The target is ribosome-associated translation inhibitor RaiA from a Chitinophagaceae bacterium.

Target sequence: MMQINIQSPGIKLNQKLNGFVQEKVEKLFNYYSELISIDITLRVSNSETKENKICEIRLVIPGNDILASAQCKTFEEGVLSVVEIIKVRLKRKKSKIIGTRNDFSPKHLPN

Starting minibinder sequence: DREEIRAQMEFLRQRYRVLQVALRQVEEELRQGVDIEENREIRRYLKRQMRITRRHYRRLRRLLQ

The two are predicted to dock like this:
């Protein structure tokens, strides 16, 4: 069973947003087989701008966890943006774990 | 089909904004000195994805002309 924990301190997380977040992050389990759990925090900052929605995602994996965050106008864009960062970080970690052959690792390709 | 092209253009516009937000976060982490080598690789990847997305958007826009 996938373990996804969503925290939204100081705001009410409606079912539509909760479902969107779960849908987008649960795909990460297909992306990285050693993913144990995902912790998400959705909060609003004190920023005067309309870009005051903060999404923080922690992936619990063997070894060091992977963290990313973003500040956006909407939580939906924030989640998508953090997932983009996380996908790259997962790809890099997967390449190091597998990597006696670095054919597709960005770290070891000259171009 | 023009309607499908317009839908794809909207998707690409939204993807570009998502990549911009991700890039902004990574550049902030670089300014703070966090995970410099890793974040330089991520920055390079994000900038490449933004270029590809913009190119595809412009190509679709020309098809509507």
């Amino acid at each position: 069973m996938m373990q996804i924990n969503i925290q939204s301190p100081g705001i009410k997380l409606n079912q539509k947003l909760n479902g969107f977040v779960q849908e987008k992050v649960e795909k990460l389990f297909n992306y990285y087989s050693e993913l144990i759990s995902i912790d998400i925090t959705l909060r609003v900052s004190n920023s005067e701008t309309k870009e005051n929605k903060i999404c923080e995602i922690r992936l619990v994996i063997p070894g060091n966890d992977i963290l990313a965050s973003a500040q956006c106008k909407t939580f939906e864009e924030g989640v998508l943006s953090v997932v983009e960062i996380i996908k790259v970080r997962l790809k890099r970690k997967k390449s190091k774990i597998i990597g006696t052959r670095n054919d597709f690792s960005p770290k070891h390709l000259p171009n | 089909d023009r309607e499908e092209i317009r839908a794809q253009m909207e998707f690409l516009r939204q993807r570009y904004r998502v990549l911009q937000v991700a890039l902004r976060q990574v550049e902030e982490e670089l300014r703070q000195g966090v995970d410099i080598e890793e974040n330089r690789e991520i920055r390079r990847y994000l900038k490449r994805q933004m270029r590809i997305t913009r190119r595809h958007y412009r190509r679709l826009r020309r098809l509507l002309q």

Every structure and binding outcome here is computed, not measured.

## Variant 1: positions 3, 11 and 42

The binder takes alanine in place of Glu3, tyrosine in place of Phe11 and valine in place of Ile42. Of the old residues, only Ile42 makes steady contact, against target Val88 and Arg89.

This variant is predicted to bind better and becomes the running best. Val42 keeps only the Val88 contact, Ala3 and Tyr11 make no lasting ones, and binder Arg17 loses its salt bridge to target Glu77. The contacts do not explain the gain.

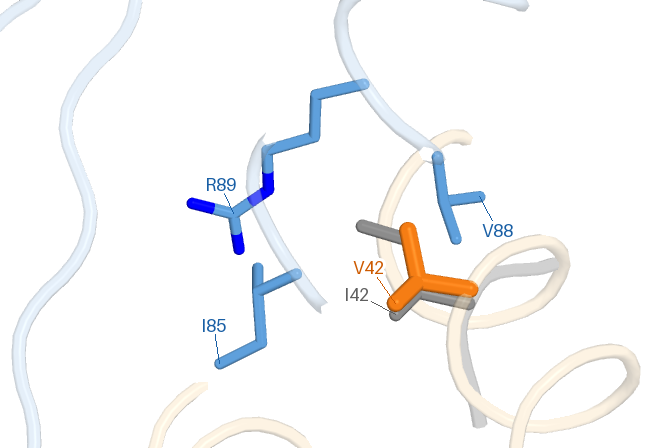
Valine (orange) in place of Ile42 (gray), beside target Ile85, Val88 and Arg89 (blue). The close-ups each come from a single predicted structure, whose polar contacts are dashed; the text follows the consensus of the predictions, so the two can differ.

## Variant 2: positions 38, 42 and 45

Tyrosine goes in place of Glu38, lysine in place of Val42 and phenylalanine in place of Tyr45. Glu38 forms a salt bridge with target Arg89, while Val42 and Tyr45 touch target Val88.

Computed binding drops sharply, and no reliable pose emerges. Lysine probably suits neither hydrophobic Val88 nor the nearby target arginines.

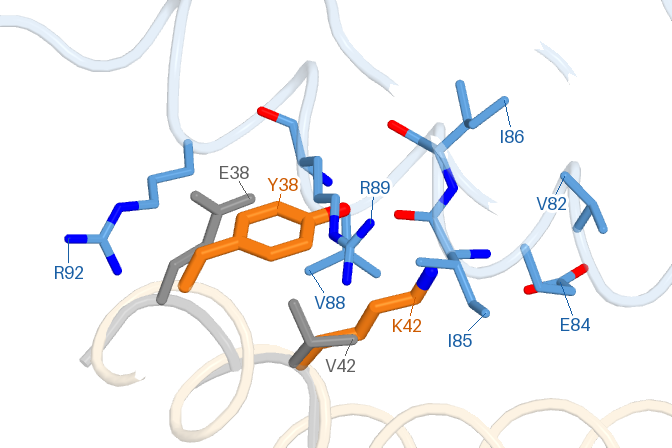
Binder Lys42 and Tyr38, overlaid on the earlier pose near target Val88 and Arg89.

## Variant 3: positions 14 and 21

Next come methionine in place of Gln14, which grazes target Leu80, and alanine in place of Val21, which touches target Cys72, Glu77 and Ser81.

The pair is predicted to improve binding and is carried forward. Met14 packs against Leu80, Ala21 makes little contact, and binder Arg17 regains its salt bridge. Better hydrophobic contact, less crowding or both may be responsible.

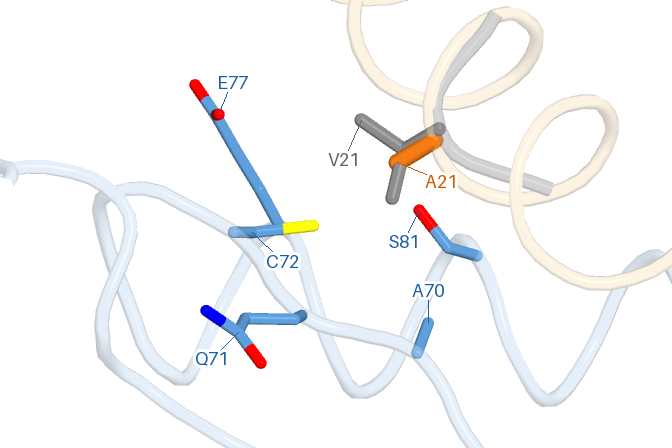
Alanine in place of Val21, near target Cys72 and Ser81.

## Variant 4: positions 22, 37 and 38

This variant has threonine in place of Ala22, glycine in place of Glu37 and tyrosine in place of Glu38. Ala22 nestles against target Ser81 and Ile85, while the glutamates face target Arg89 and Arg92.

The predicted loss is large, with no convincing complex. Crowding at position 22, lost negative charge and helix-loosening glycine could each contribute.

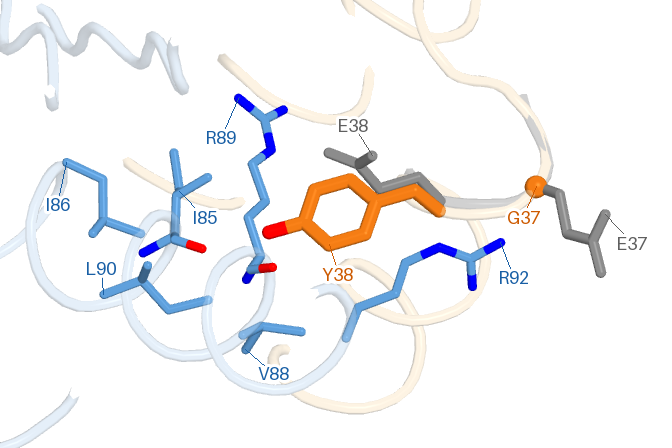
Binder Tyr38 and Gly37, overlaid on the earlier pose near target Arg89 and Arg92.

## Variant 5: positions 25 and 42

Lysine goes in place of Gln25, which contacts target Ser69 and Ile85, and phenylalanine in place of Val42, which now touches target Ile85 and Val88.

The variant is predicted to bind far worse and cannot be placed with confidence. The ring may be too bulky, and lysine may be repelled by target Arg89.

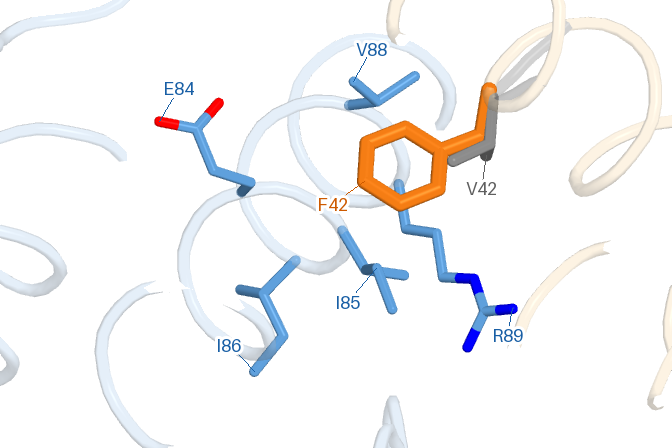
Binder Phe42, overlaid on the earlier pose near target Ile85 and Val88.

## Variant 6: positions 14 and 24

The substitutions are tyrosine in place of Met14, which lies against target Leu80, and serine in place of Arg24, which pairs with target Glu51.

Computed binding goes down. Tyr14 still reaches Leu80, but Ser24 has no steady partner, so the lost salt bridge is the likelier cause.

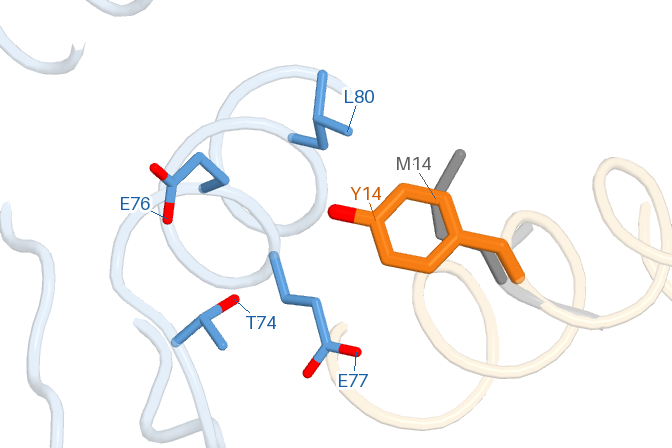
Tyrosine in place of Met14, near target Glu77 and Leu80.

## Variant 7: positions 21, 38 and 45

Arginine goes in place of Ala21, and lysine in place of both Glu38 and Tyr45. Ala21 skims target Cys72, Glu38 pairs with target Arg89, and Tyr45 hydrogen-bonds to target Glu84.

A large predicted loss follows, without a dependable pose. Arg21 probably lacks room, and Lys38 would turn an attraction into repulsion.

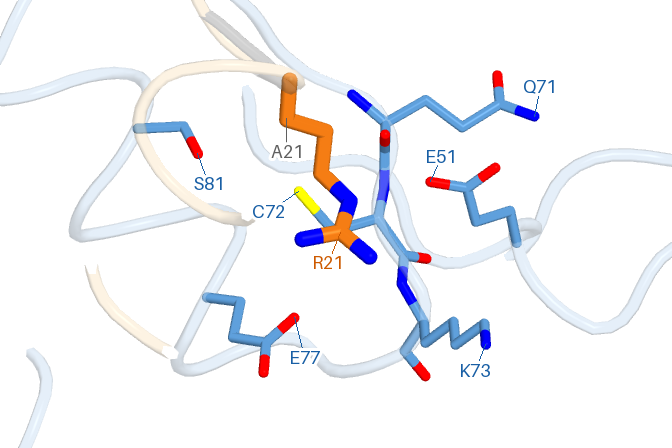
Binder Arg21, overlaid on the earlier pose near target Cys72 and Ser81.

## Variant 8: positions 21 and 45

Here proline stands in place of Ala21, which brushes target Cys72 and Ser81, and leucine in place of Tyr45, which meets target Glu84 and Val88.

The variant greatly underperforms in silico. Pro21 presses against Cys72 and Ser81, while Leu45 keeps Val88 but cannot hydrogen-bond to Glu84. Proline may also distort the first helix, where binder Met14 loses target Leu80.

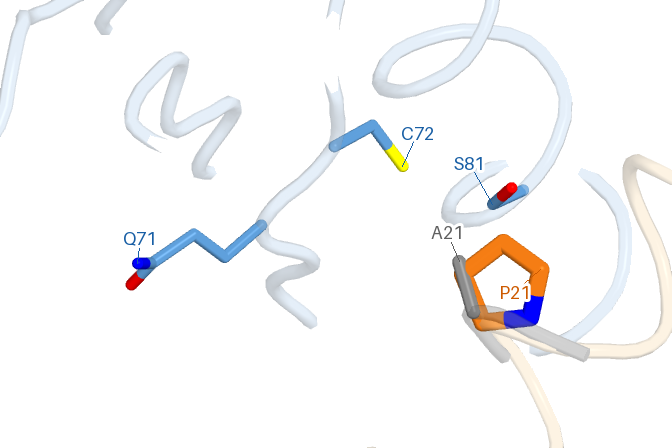
Proline in place of Ala21, near target Gln71, Cys72 and Ser81.

## Variant 9: positions 22, 24 and 37

The binder takes lysine in place of Ala22, asparagine in place of Arg24 and methionine in place of Glu37. The old residues respectively touch target Ser81 and Ile85, pair with target Glu51 and graze target Arg92.

Together they are predicted to impair binding severely, leaving the pose uncertain. Lysine likely overfills alanine's space, and asparagine cannot supply the salt bridge.

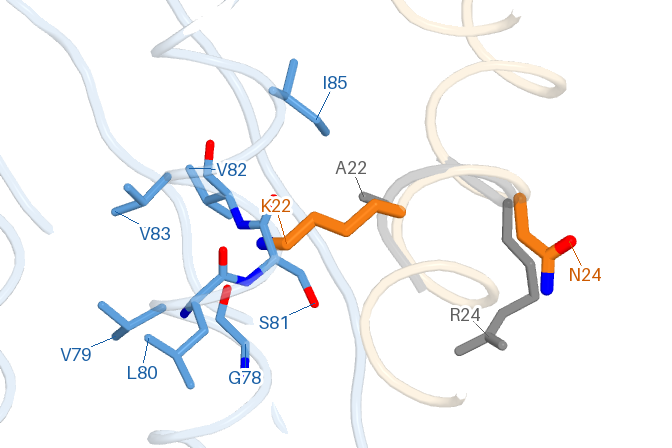
Binder Lys22 and Asn24, overlaid on the earlier pose with target Ser81 and Ile85.

## Variant 10: positions 17, 37 and 41

Serine goes in place of Arg17, arginine in place of Glu37 and phenylalanine in place of Glu41. Arg17 pairs with target Glu77, and Glu41 with target Arg92, which Glu37 only brushes.

The result is a predicted loss. Ser17 hydrogen-bonds to Glu77 and Phe41 covers target Val88 and Arg92, apparently poor compensation for the salt bridges. Arg37 also brings positive charge close to Arg92.

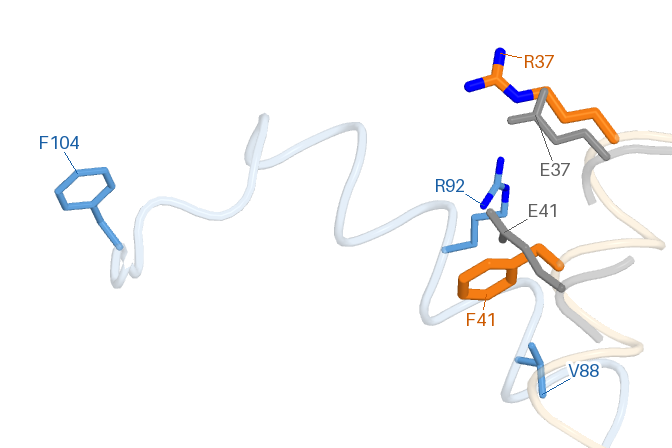
Binder Phe41 and Arg37, with target Val88 and Arg92.

## Variant 11: positions 15, 18 and 54

Tyrosine goes in place of Arg15, alanine in place of Val18 and isoleucine in place of Arg54. Arg15 pairs with target Glu84, Val18 touches target Glu77, Leu80 and Ser81, and Arg54 has no steady contact.

Computed binding goes up, making this the running best. Tyr15 packs against and hydrogen-bonds to Glu84, Ala18 keeps valine's partners, and Ile54 remains unengaged. Binder Tyr11 now hydrogen-bonds to target Lys24, and binder Met14 reaches target Phe20. The first helix may seat better, though no single substitution can be credited.

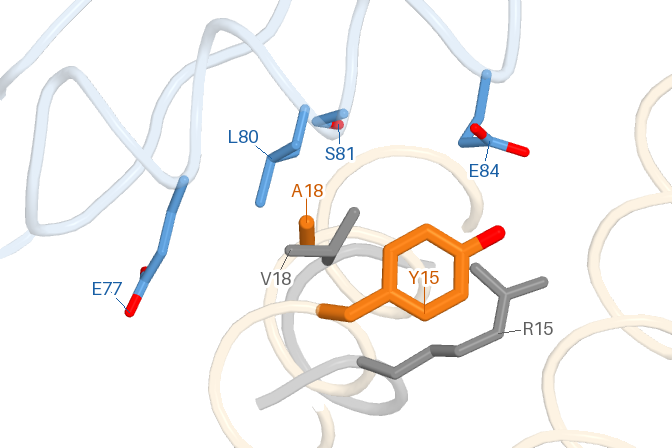
Binder Ala18 and Tyr15, with target Leu80, Ser81 and Glu84.

## Variant 12: positions 21, 45 and 46

This variant has asparagine in place of Ala21, and histidine in place of both Tyr45 and Leu46. Ala21 skims target Ser81, Tyr45 contacts target Glu84 and Val88, and Leu46 grazes Glu84.

It is predicted to bind much worse. Asn21 hydrogen-bonds to Ser81 and His46 touches Glu84, but His45 lacks tyrosine's hydrogen bond, and binder Ala22 and Gln25 lose packing. The new contacts seem to cost the close fit.

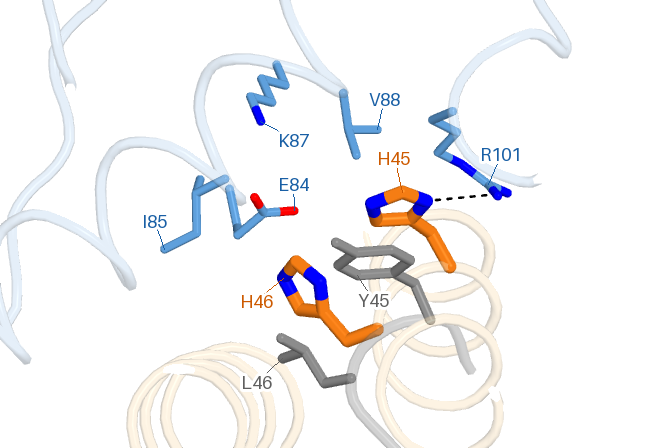
Binder His45 and His46, with target Glu84 and Val88.

## Variant 13: positions 14, 17 and 37

Next come valine in place of Met14, isoleucine in place of Arg17 and arginine in place of Glu37. Met14 spans target Phe20 and Leu80, Arg17 pairs with target Glu77, and Glu37 lies near target Arg92.

The variant underperforms in silico. Val14 hardly reaches Leu80, Ile17 touches Glu77 without a salt bridge, and Arg37 approaches a like charge. Any of these could matter.

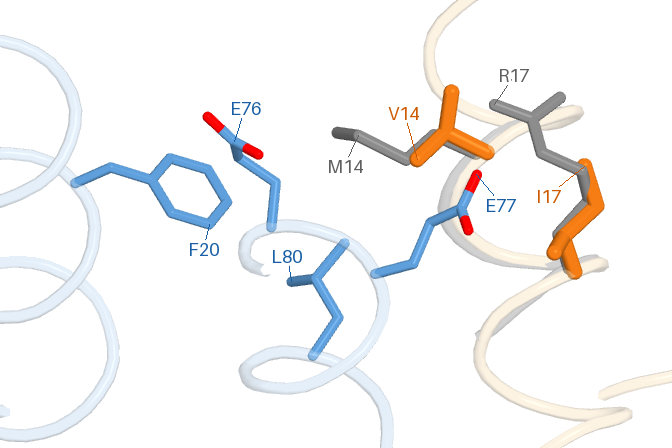
Binder Val14 and Ile17, with target Phe20, Glu77 and Leu80.

## Variant 14: positions 22, 24 and 41

Leucine goes in place of Ala22, tryptophan in place of Arg24 and lysine in place of Glu41. Ala22 sits against target Ser81 and Ile85, while Arg24 and Glu41 pair with target Glu51 and Arg92.

Computed binding falls steeply, and no trustworthy pose remains. Crowding at position 22 and removal of both charge pairs are plausible causes.

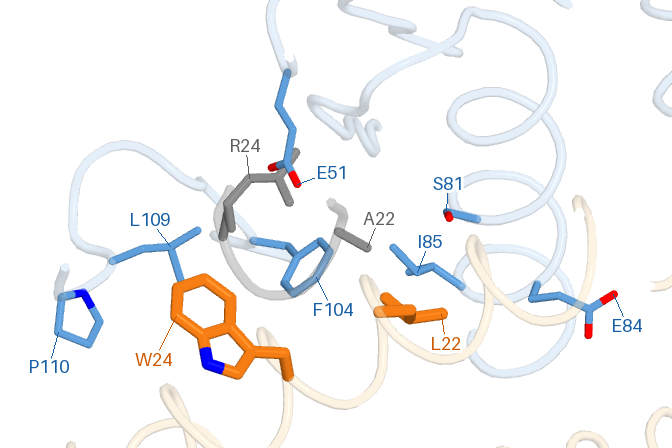
Binder Leu22 and Trp24, with target Glu51, Ser81 and Ile85.

## Variant 15: positions 38 and 42

The substitutions are tryptophan in place of Glu38, the partner of target Arg89, and aspartate in place of Val42, which rests on target Ile85 and Val88.

The predicted loss is large. Both new residues engage target Arg92, Asp42 through a salt bridge, but neither contacts Arg89 or Ile85. Binder Asn39 also loses its hydrogen bond to Arg89. A carboxylate probably fits this hydrophobic patch poorly.

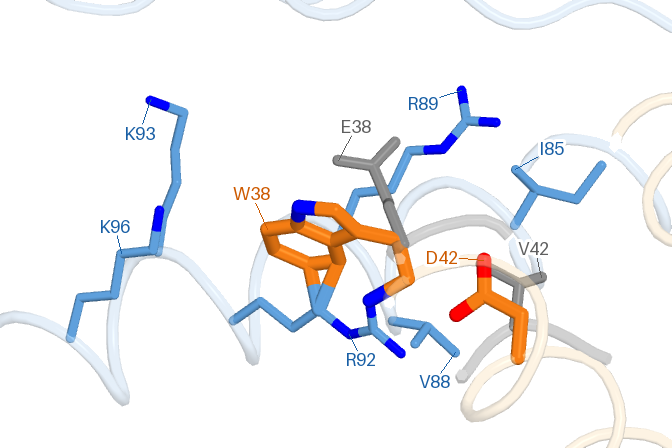
Binder Trp38 and Asp42, with target Val88, Arg89 and Arg92.

## Variant 16: positions 25 and 38

Phenylalanine goes in place of Gln25, which touches target Ser69 and Ile85, and alanine in place of Glu38, which contacts target Arg89 and Arg92.

The pair is predicted to impair binding. Phe25 keeps only Ile85 and Ala38 only Arg92, suggesting that the Arg89 salt bridge, the Ser69 contact or both matter.

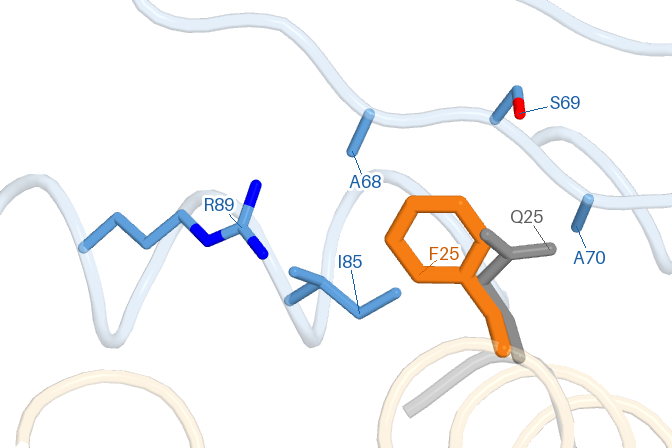
Phenylalanine in place of Gln25, near target Ser69 and Ile85.

## What the predictions favor

The best design overall is variant 11, which includes the substitutions of variants 1 and 3 and is predicted to bind far better than the start.

Final sequence: DRAEIRAQMEYLRMYYRALQAALRQVEEELRQGVDIEENREVRRYLKRQMRITIRHYRRLRRLLQ

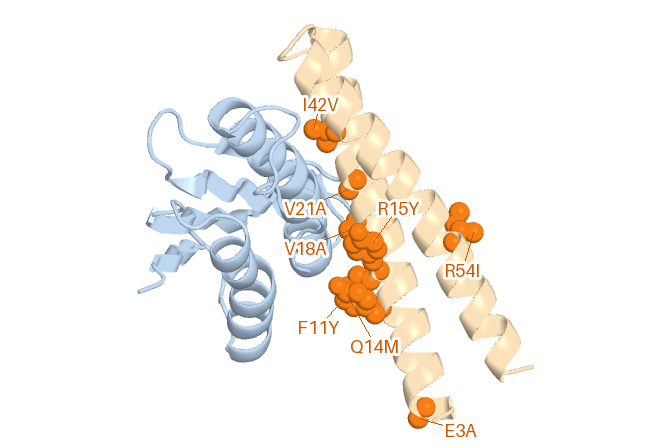
The final complex, with the target pale blue, the binder pale orange and substituted side chains as orange spheres.

Because substitutions come in groups, each position's preference is an inference. The predictions favor small side chains at binder positions 18, 21 and 22, where the first helix passes target Ser81. Around them, they favor methionine at 14 for target Phe20 and Leu80, compact valine at 42 for target Ile85 and Val88, glutamine at 25 beside target Ser69, and tyrosines at 15 and 45 that hydrogen-bond to target Glu84.

They also favor complementary charges: binder Arg17 and Arg24 opposite target Glu77 and Glu51, and binder Glu29, Glu38 and Glu41 opposite target Arg89 and Arg92. In the binder, they disfavor larger residues at 21 and 22, proline at 21, bulk or charge at 42, loss of Glu38, and positive charge facing the target's arginines.